# Editing an antibody against a HicB-like antitoxin

The target, a HicB-like antitoxin domain-containing protein from Ligilactobacillus: MSDAAISFPVKITKPKDEDEPYVVYFPDFDEYLYAESFSDSFVQAQEFLKEHLLDDDLPEPSEVLPFAKEGQFTSFVTVPKALVD

The starting antibody Fv: VH: QVQLVQSGAEVKKPGSSVKVSCKASGYISLIGGASWVRQAPGQGLEYLGYIKFFNLKANYNDKFKGRVTITADKSTSTAYMELSSLRSEDTAVYYCARLARDEYTYTIDVWGQGTMVTVSS VL: DVVMTQSPLSLPVTLGQPASISCRSSQSLVDSDGDTLLYWFQQRPGQSPRRLIYKASNRDSGVPDRFSGSGSGTDFTLKISRVEAEDVGVYYCMQGIQSIFTFGQGTKLEIK

Here is the predicted structure of the unmutated complex.
């Protein structure tokens, strides 16, 4: 499959106050991203993955979504692994 | 890894202003904002305020309200702190630090190298 | 404002011996989610501060396991199980429960 994709789970937390960002957590990376909206959360997550696909220390993707409580949403975020060369 | 690089040392006269910059390297979406902390020679740490990058809103320590302005330019990943009406007691090292957030709480974690501001006649 | 009080302010320690630094807050640092918003920083001579401990008891990446944080509510402790020469510096606690953070006065650790 020349255009294989890779998926990582995320947990997106809706802010309690309008003055706070959406928070995107990648459990496999133990990293937090910040977004302006729910839809922007997916944009930021995809951009993060694209920036890290070539890292020497890319973690193995978890196959299980993290636990989510009220105000949180979980999903897999998928990006293509296509490389030029 | 996020690194914070600050502008160089400043020597200022009383009554003037200083503007210190703090440029973040690394992935911009990992930067929740910037905090500013100062340390007078031989003294402890004093928090000045912060700016959140997602909405560019700043919040200030009341001690400095009216003299401190914190701003940011997302396109260059740079935050700024301007202190006006300088006095000799404003002589300090000024640090920026990353304002980071987990799901619900803010903290500071990564610090810049510091900028010495000397206020003398 | 939340007042953070450290003791001792000066802590001479023999190499290889334990050290303990106390931090007390004027009000509880436990937030509505049950997290304890207390942080420890180390400032080595001539350097910027470095965070050691977040949320009272969690070590940051790269922090040696001889450092540990404990406590809850208003009383907190940073412990170094075996002091090494590189541990010389000033240690600060910080509260993160209010929008404007405040620090303790600092504890200067020296090798005697």
């Amino acid at each position: 499959m020349s255009d294989a994709a890779i998926s990582f789970p995320v947990k997106i937390t809706k802010p309690k106050d309008e003055d706070e960002p959406y928070v995107v957590y990648f459990p496999d990376f133990d990293e937090y991203l910040y977004a302006e909206s729910f839809s922007d959360s997916f944009v930021q997550a995809q951009e993060f993955l694209k920036e890290h696909l070539l890292d020497d220390d890319l973690p193995e993707p978890s196959e299980v979504l993290p636990f989510a409580k009220e105000g949180q949403f979980t999903s897999f975020v998928t990006v293509p692994k296509a490389l030029v060369d | 890894q996020v690194q914070l690089v600050q502008s160089g040392a400043e020597v200022k006269k009383p009554g003037s202003s200083v503007k210190v910059s703090c440029k973040a390297s690394g992935y911009i979406s990992l930067i929740g904002g910037a905090s500013w902390v100062r340390q007078a020679p031989g003294q402890g740490l004093e928090y000045l305020g912060y700016i959140k990058f997602f909405n560019l809103k700043a919040n200030y320590n009341d001690k400095f309200k009216g003299r401190v302005t914190i701003t940011a330019d997302k396109s260059t990943s740079t935050a700024y702190m301007e202190l006006s009406s300088l006095r000799s007691e404003d002589t300090a090292v000024y640090y920026c630090a990353r304002l980071a957030r987990d799901e619900y709480t803010y903290t500071i974690d990564v610090w810049g190298q510091g900028t010495m501001v000397t206020v003398s006649s | 404002d939340v007042v953070m009080t450290q003791s001792p302010l000066s802590l001479p320690v023999t190499l290889g011996q334990p050290a303990s630094i106390s931090c007390r807050s004027s009000q509880s640092l436990v937030d509505s989610d049950g997290d304890t918003l207390l942080y420890w920083f180390q400032q080595r001579p001539g350097q910027s501060p470095r965070r050691l401990i977040y949320k009272a008891s969690n070590r940051d990446s790269g922090v040696p396991d001889r450092f540990s944080g404990s406590g809850s509510g208003t009383d907190f402790t940073l412990k170094i199980s075996r002091v090494e020469a590189e541990d010389v510096g000033v240690y600060y606690c910080m509260q993160g429960i209010q929008s404007i953070f405040t620090f303790g006065q600092g504890t200067k650790l020296e090798i005697k």

The site spans a loop carrying target Lys16, Asp19, Glu20 and Pro21, strands bearing Thr13, Tyr32 and Tyr34, and a helical stretch from Gln44 to His52. At the start, heavy-chain CDR-H1 lies against the helix and a strand, CDR-H2 meets the loop, and CDR-H3 covers loop and strands. Light-chain Asp33 pairs with target Lys16.

Numbering is sequential along each chain. Nothing here is measured: all structures and binding outcomes are computed predictions.

## 1. Heavy-chain G32V and F54Y

Do these edits raise, lower or preserve binding? They are predicted to preserve it, and neither is kept. Heavy-chain Val32 rests on target Tyr34, which glycine only grazes, and heavy-chain Tyr54 adds hydrogen bonds to the backbone of target Asp19 and Glu20. The extra contacts bring no net gain.

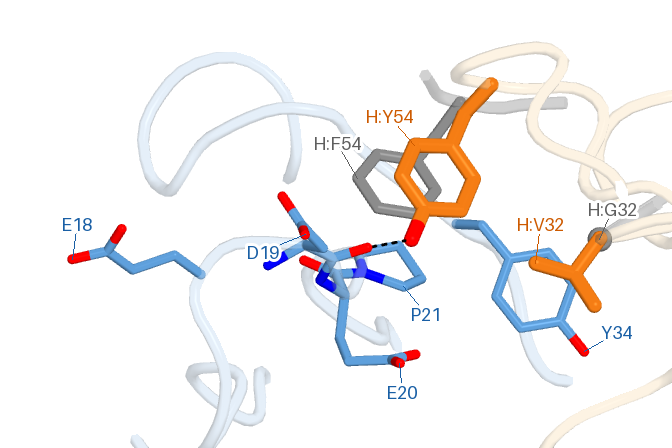
Heavy-chain G32V and F54Y, old side chains gray and new ones orange, with target Asp19, Glu20, Pro21 and Tyr34 in blue. In every panel, a dashed line is a polar contact in that particular model; a bond that most other predictions lack is treated as absent in the text.

## 2. Heavy-chain I31V and K52N

Good idea or bad idea for binding? Bad idea; predicted binding drops. Heavy-chain position 31 only brushes target Tyr34 either way, while K52N removes a salt bridge to target Glu20. The lost charge is the likelier cause, though the pair cannot establish that.

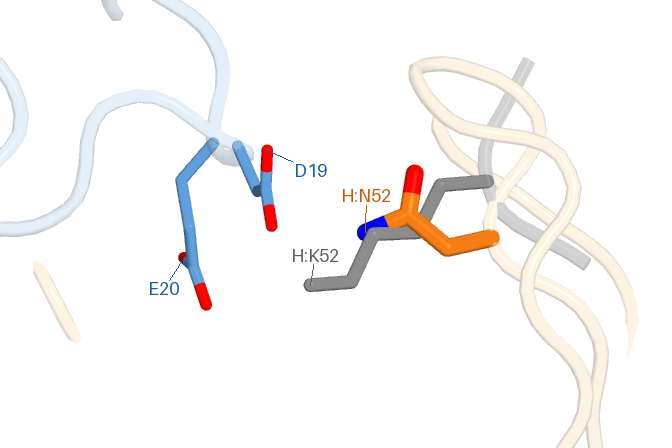
Heavy-chain K52N beside target Asp19 and Glu20.

## 3. Heavy-chain G32L

Is G32L expected to increase affinity? No; little change is expected, so the starting design stays. Leucine reaches target Pro21 and Tyr34, but light-chain Asp33 loses its salt bridge to target Lys16. Gains and losses may cancel.

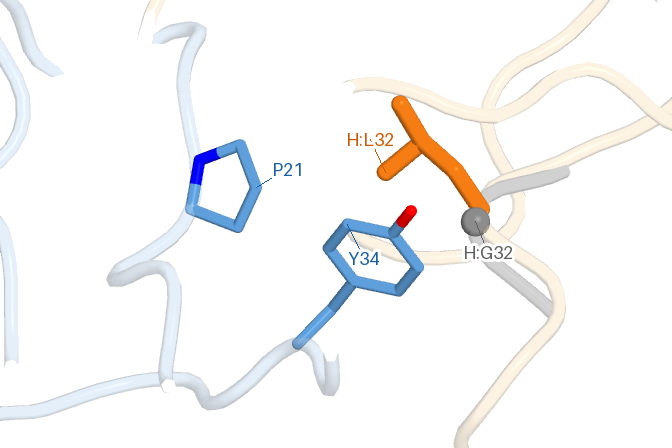
Heavy-chain G32L with target Pro21 and Tyr34.

## 4. Heavy-chain S29R and K52N

What does this pair do to binding? It lowers predicted binding. Heavy-chain position 29 trades a backbone hydrogen bond with target Tyr34 for a hydrogen bond to Gln44. Heavy-chain Asn52 again lacks the salt bridge to target Glu20, making K52N the common suspect.

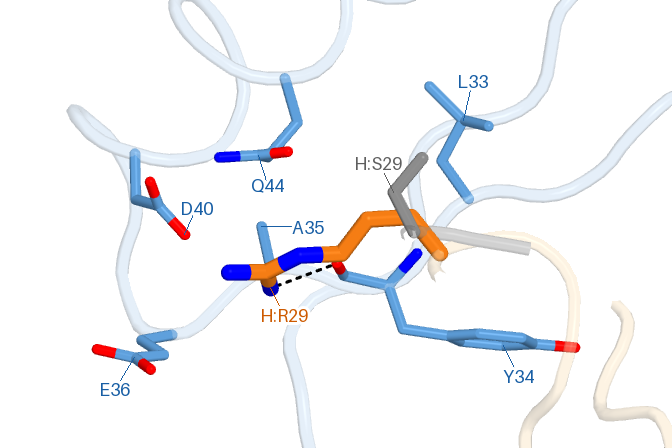
Heavy-chain S29R near target Tyr34 and Gln44.

## 5. Heavy-chain L30W and R101H

Are these two rings a good idea? No, modelled binding falls. Tryptophan keeps leucine's contacts with target Leu33 and Phe48 and adds Glu51 and His52. Histidine holds on to target Val23 and Tyr34 but gives up arginine's Pro21 contact and Glu20 salt bridge. Either edit could be responsible.

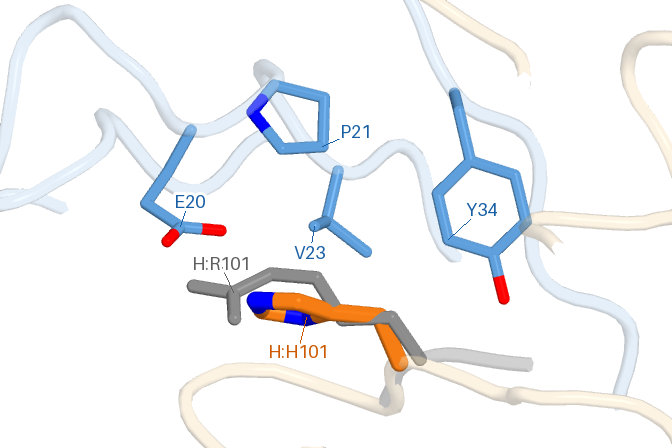
Heavy-chain R101H with target Glu20, Pro21, Val23 and Tyr34.

## 6. Heavy-chain R101K and Y104I

Should these edits increase affinity? No; it is expected to stay about level, and neither is kept. Lysine retains arginine's contacts with target Pro21, Val23 and Tyr34, without the Glu20 salt bridge. Isoleucine loses tyrosine's contacts with target Thr13, Lys16 and Lys69. Neither that bridge nor that ring appears essential.

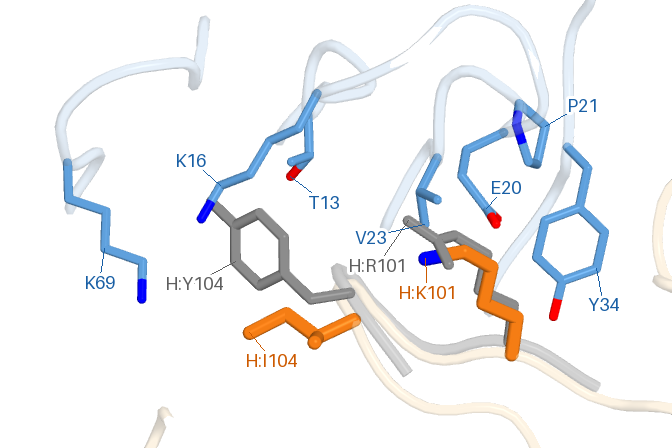
Heavy-chain R101K and Y104I with target Thr13, Lys16, Glu20, Tyr34 and Lys69.

## 7. Heavy-chain K52D

Does this charge reversal raise, lower or preserve binding? It lowers predicted binding sharply. The salt bridge to target Glu20 disappears, and heavy-chain Tyr106 also loses its hydrogen bond and packing there. Aspartate is probably repelled by target Asp19 and Glu20, an acidic pair that lysine complements.

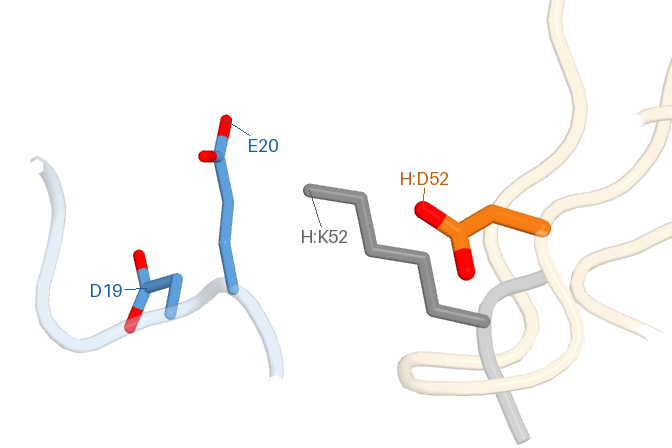
Heavy-chain K52D beside target Asp19 and Glu20.

## 8. Heavy-chain Y104D

Is an acid here a good or bad idea? Neither, really: predicted binding holds steady, and tyrosine stays. Aspartate merely skims target Lys16, where the ring lies against Thr13, Lys16 and Lys69. That packing seems to contribute little, or attraction to the lysines may offset its loss.

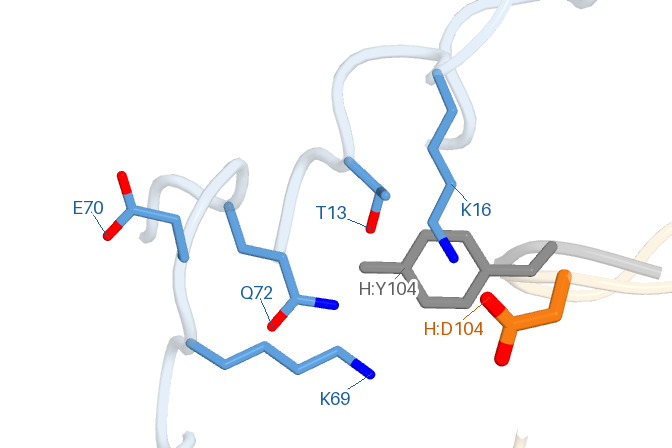
Heavy-chain Y104D near target Thr13, Lys16 and Lys69.

## 9. Heavy-chain I31L and R101A

Is this pair expected to increase affinity? No; a decrease is expected. Heavy-chain position 31 remains marginal. Alanine keeps the backbone hydrogen bond and packing with target Tyr34 but no longer reaches Glu20, Pro21 or Val23. With lysine tolerated and the histidine design weaker in prediction, heavy-chain position 101 seems to prefer a long, positive side chain.

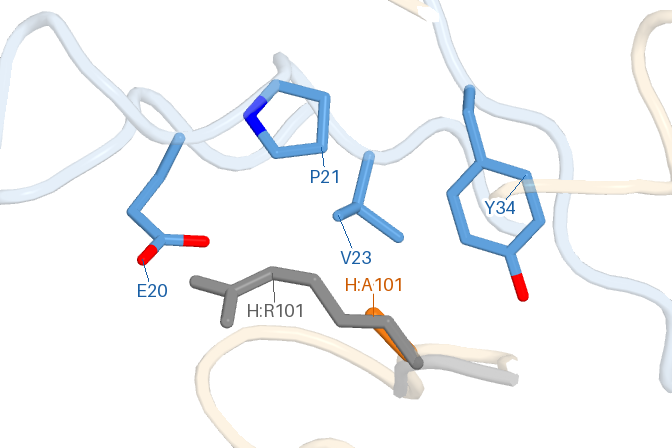
Heavy-chain R101A with target Glu20, Pro21, Val23 and Tyr34.

## 10. Heavy-chain L30T and light-chain S32D

Which way do these edits move binding? They raise predicted binding, and both enter the best design so far. Threonine keeps leucine's contact with target Phe48 but leaves Leu33, while heavy-chain Tyr27 gains packing against target His52 and a hydrogen bond to Asp55. Light-chain position 32 goes from grazing target Lys16 to no lasting contact. CDR-H1 may settle better, or the aspartate may attract target lysines from a distance; neither edit can be credited alone.

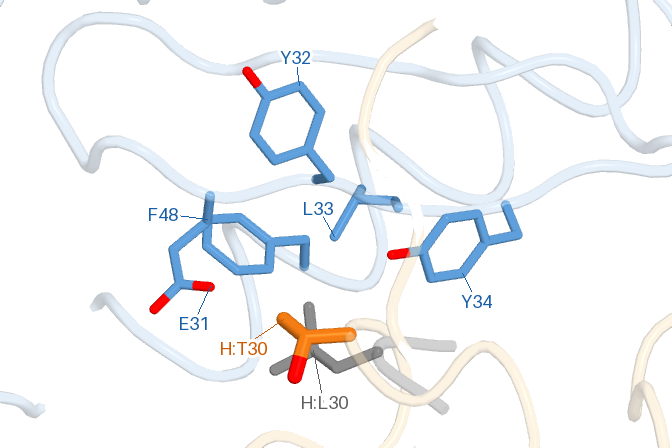
Heavy-chain L30T near target Glu31, Leu33 and Phe48.

## 11. Heavy-chain T30K and E103H

Good idea or bad? Bad; computed binding falls below that of design 10. Lysine exchanges threonine's contact with target Phe48 for Leu33 and a salt bridge to Glu31. Histidine keeps glutamate's contacts with target Thr13 and Tyr32 and adds Lys11 and Tyr25. Losing a negative charge near that lysine may outweigh these gains, as may losing the bond from heavy-chain Tyr27 to target Asp55.

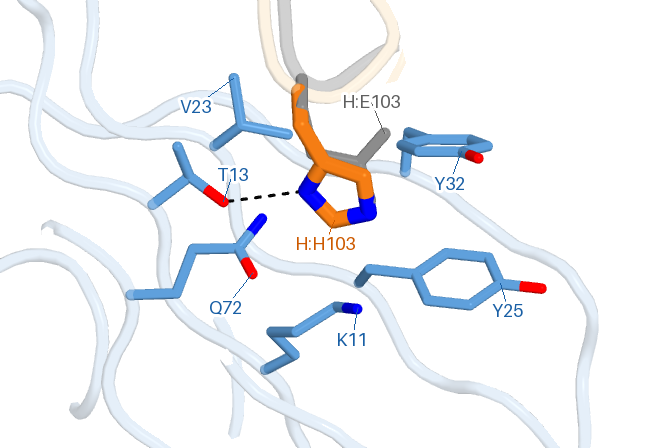
Heavy-chain E103H with target Lys11, Thr13, Tyr25 and Tyr32.

## 12. Heavy-chain K52D and Y104T

Should affinity rise with this pair? No; it is expected to fall. Aspartate forfeits lysine's bonds to target Asp19 and Glu20, and threonine leaves target Thr13, Lys16 and Lys69. Since K52D alone is unfavorable and heavy-chain position 104 tolerates other edits, the charge reversal probably dominates.

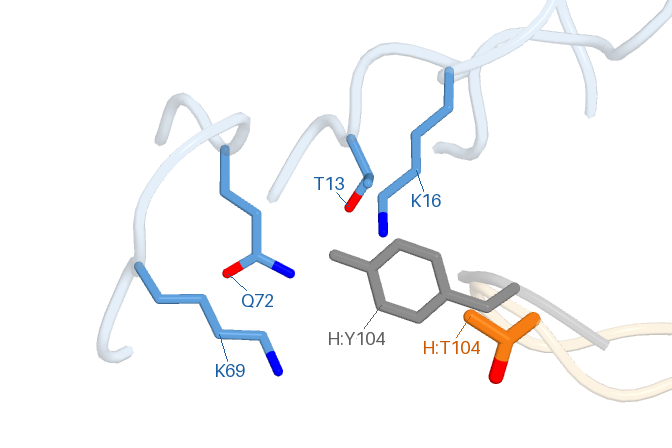
Heavy-chain Y104T near target Thr13, Lys16 and Lys69.

## 13. Heavy-chain Y27N and G32Y

Do these edits raise, lower or preserve binding? They are predicted to lower it. Heavy-chain Asn27 hydrogen-bonds to target His52 but lacks the ring's packing against Glu51 and His52 and its bond to Asp55. The new heavy-chain Tyr32 meets target Glu20, Pro21 and Tyr34, while CDR-H3 loses some packing on the first two. The missing ring or crowding by the new one could explain the drop.

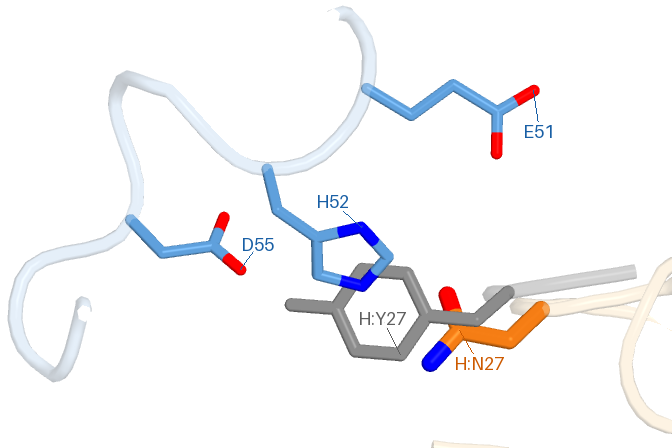
Heavy-chain Y27N with target Glu51, His52 and Asp55.

## 14. Heavy-chain S29R and A58S

Good idea or bad idea for binding? Good idea: predicted affinity rises, and both edits join the best design so far. Where serine only skims the surface, heavy-chain Arg29 lies along target Glu47, Phe48 and Glu51, hydrogen-bonds to Gln44 and forms a salt bridge with Glu51. Heavy-chain position 58 has no lasting contact either way. Arginine's fit to the acidic helix is the plausible, though unisolated, cause; K52N may mask it in design 4.

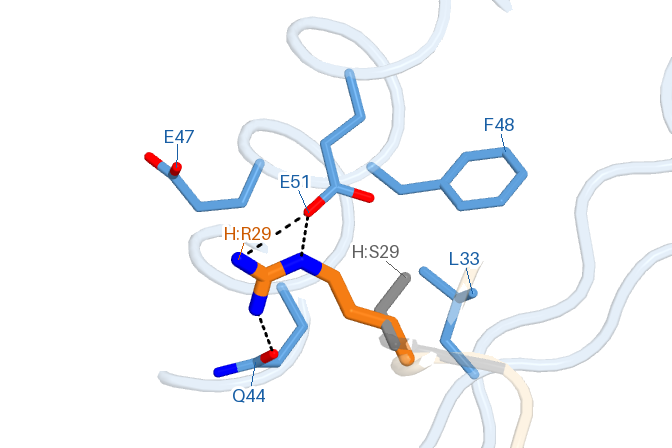
Heavy-chain S29R with target Gln44, Glu47, Phe48 and Glu51.

## 15. Heavy-chain R29F and Y106T

Is this pair expected to increase affinity? No; a large decrease is expected. Phenylalanine cannot make arginine's polar bonds to target Gln44 and Glu51 and hardly meets the surface. Threonine loses tyrosine's hydrogen bond and packing with target Glu20. Loosening helix and loop contacts together may explain the size of the drop.

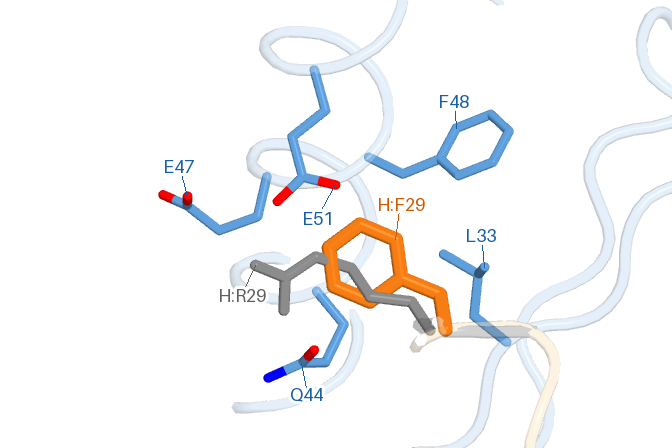
Heavy-chain R29F near target Gln44, Phe48 and Glu51.

## 16. Heavy-chain G32L

What does leucine do when added to design 14? It preserves predicted binding and is not kept. It again reaches target Pro21 and Tyr34, while heavy-chain Lys52 swaps its salt bridge with target Glu20 for a hydrogen bond to the Asp19 backbone. Once more, new packing comes with losses elsewhere.

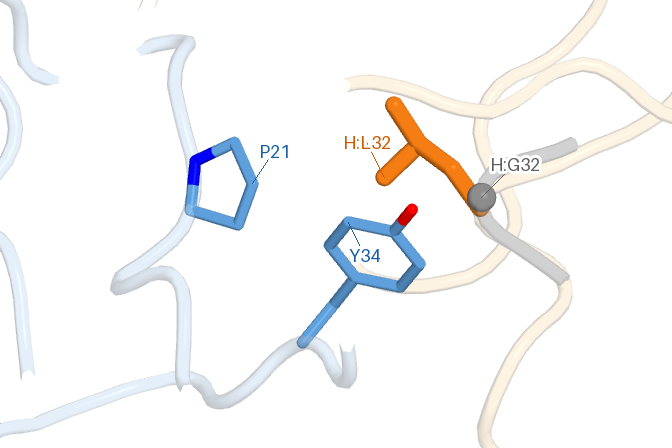
Heavy-chain G32L beside target Pro21 and Tyr34.

## 17. Heavy-chain G32A

Is adding one methyl group a good idea? Yes, predicted affinity rises, making this the best design so far. Alanine sits against target Tyr34, which glycine hardly reaches. Heavy-chain Tyr27 gains target Glu31 and Phe48 while losing its Asp55 bond. Valine, leucine and tyrosine also reach target Tyr34, so alanine's advantage may lie in doing so with less crowding.

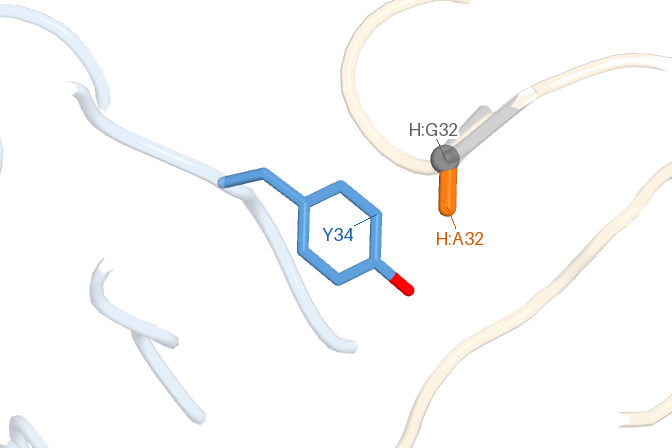
Heavy-chain G32A beside target Tyr34.

## 18. Heavy-chain E103M and light-chain D33N

Should these edits increase affinity? No; a decrease is expected. Methionine keeps glutamate's contact with target Tyr32 and trades Thr13 for Lys11, Val23 and Tyr25. Asparagine loses aspartate's salt bridge to target Lys16. Both edits remove negative charge near target lysines, which may cost more than the added packing returns.

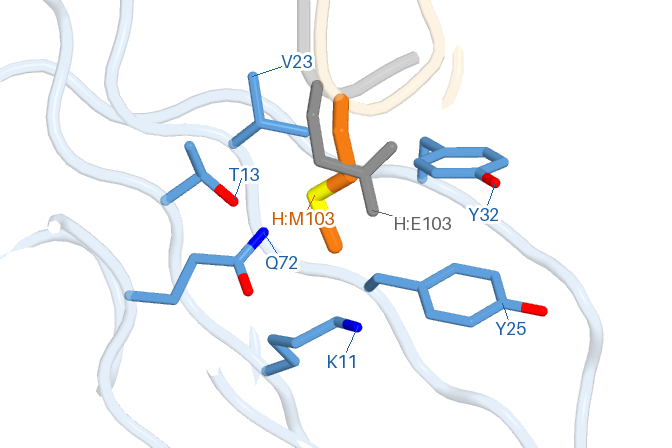
Heavy-chain E103M with target Lys11, Val23, Tyr25 and Tyr32.

## Which design is best overall?

Design 17 is, with heavy-chain S29R, L30T, G32A and A58S and light-chain S32D. It is predicted to bind far better than the start, and its interface is modelled with confidence.

Its sequence: VH: QVQLVQSGAEVKKPGSSVKVSCKASGYIRTIAGASWVRQAPGQGLEYLGYIKFFNLKSNYNDKFKGRVTITADKSTSTAYMELSSLRSEDTAVYYCARLARDEYTYTIDVWGQGTMVTVSS VL: DVVMTQSPLSLPVTLGQPASISCRSSQSLVDDDGDTLLYWFQQRPGQSPRRLIYKASNRDSGVPDRFSGSGSGTDFTLKISRVEAEDVGVYYCMQGIQSIFTFGQGTKLEIK

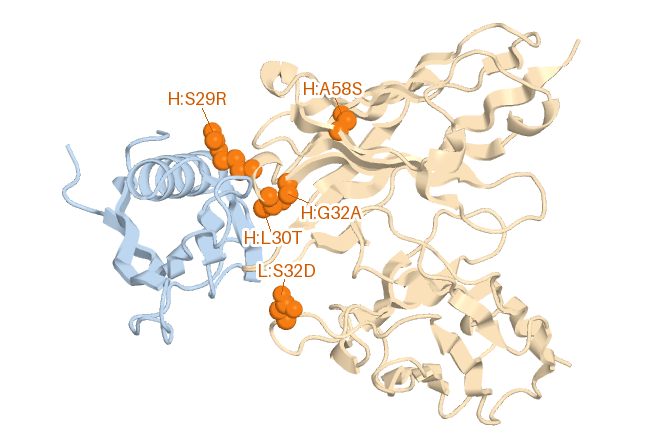
The final complex, target pale blue and binder pale orange, with side chains that differ from the start as orange spheres.

## What does this target want from a binder?

The predictions favor positive side chains facing its two acidic patches. At target Asp19 and Glu20, that means heavy-chain Lys52 and arginine or lysine at heavy-chain position 101, probably supported by Tyr106. On the helix around target Glu51, it means heavy-chain Arg29, accompanied by aromatic Tyr27 and small, polar Thr30.

They also favor alanine at heavy-chain position 32, against target Tyr34, and keeping acidic heavy-chain Glu103 and light-chain Asp33 near the target's lysines. Heavy-chain position 104 appears tolerant. The preferences for heavy-chain Lys52 and Ala32 rest on single edits; the others are inferred from pairs.

The predictions argue against neutralizing or reversing the charge at heavy-chain position 52, cutting back position 101, or trading complementary charges for extra packing. Bulk at heavy-chain position 32 adds contacts without any predicted gain.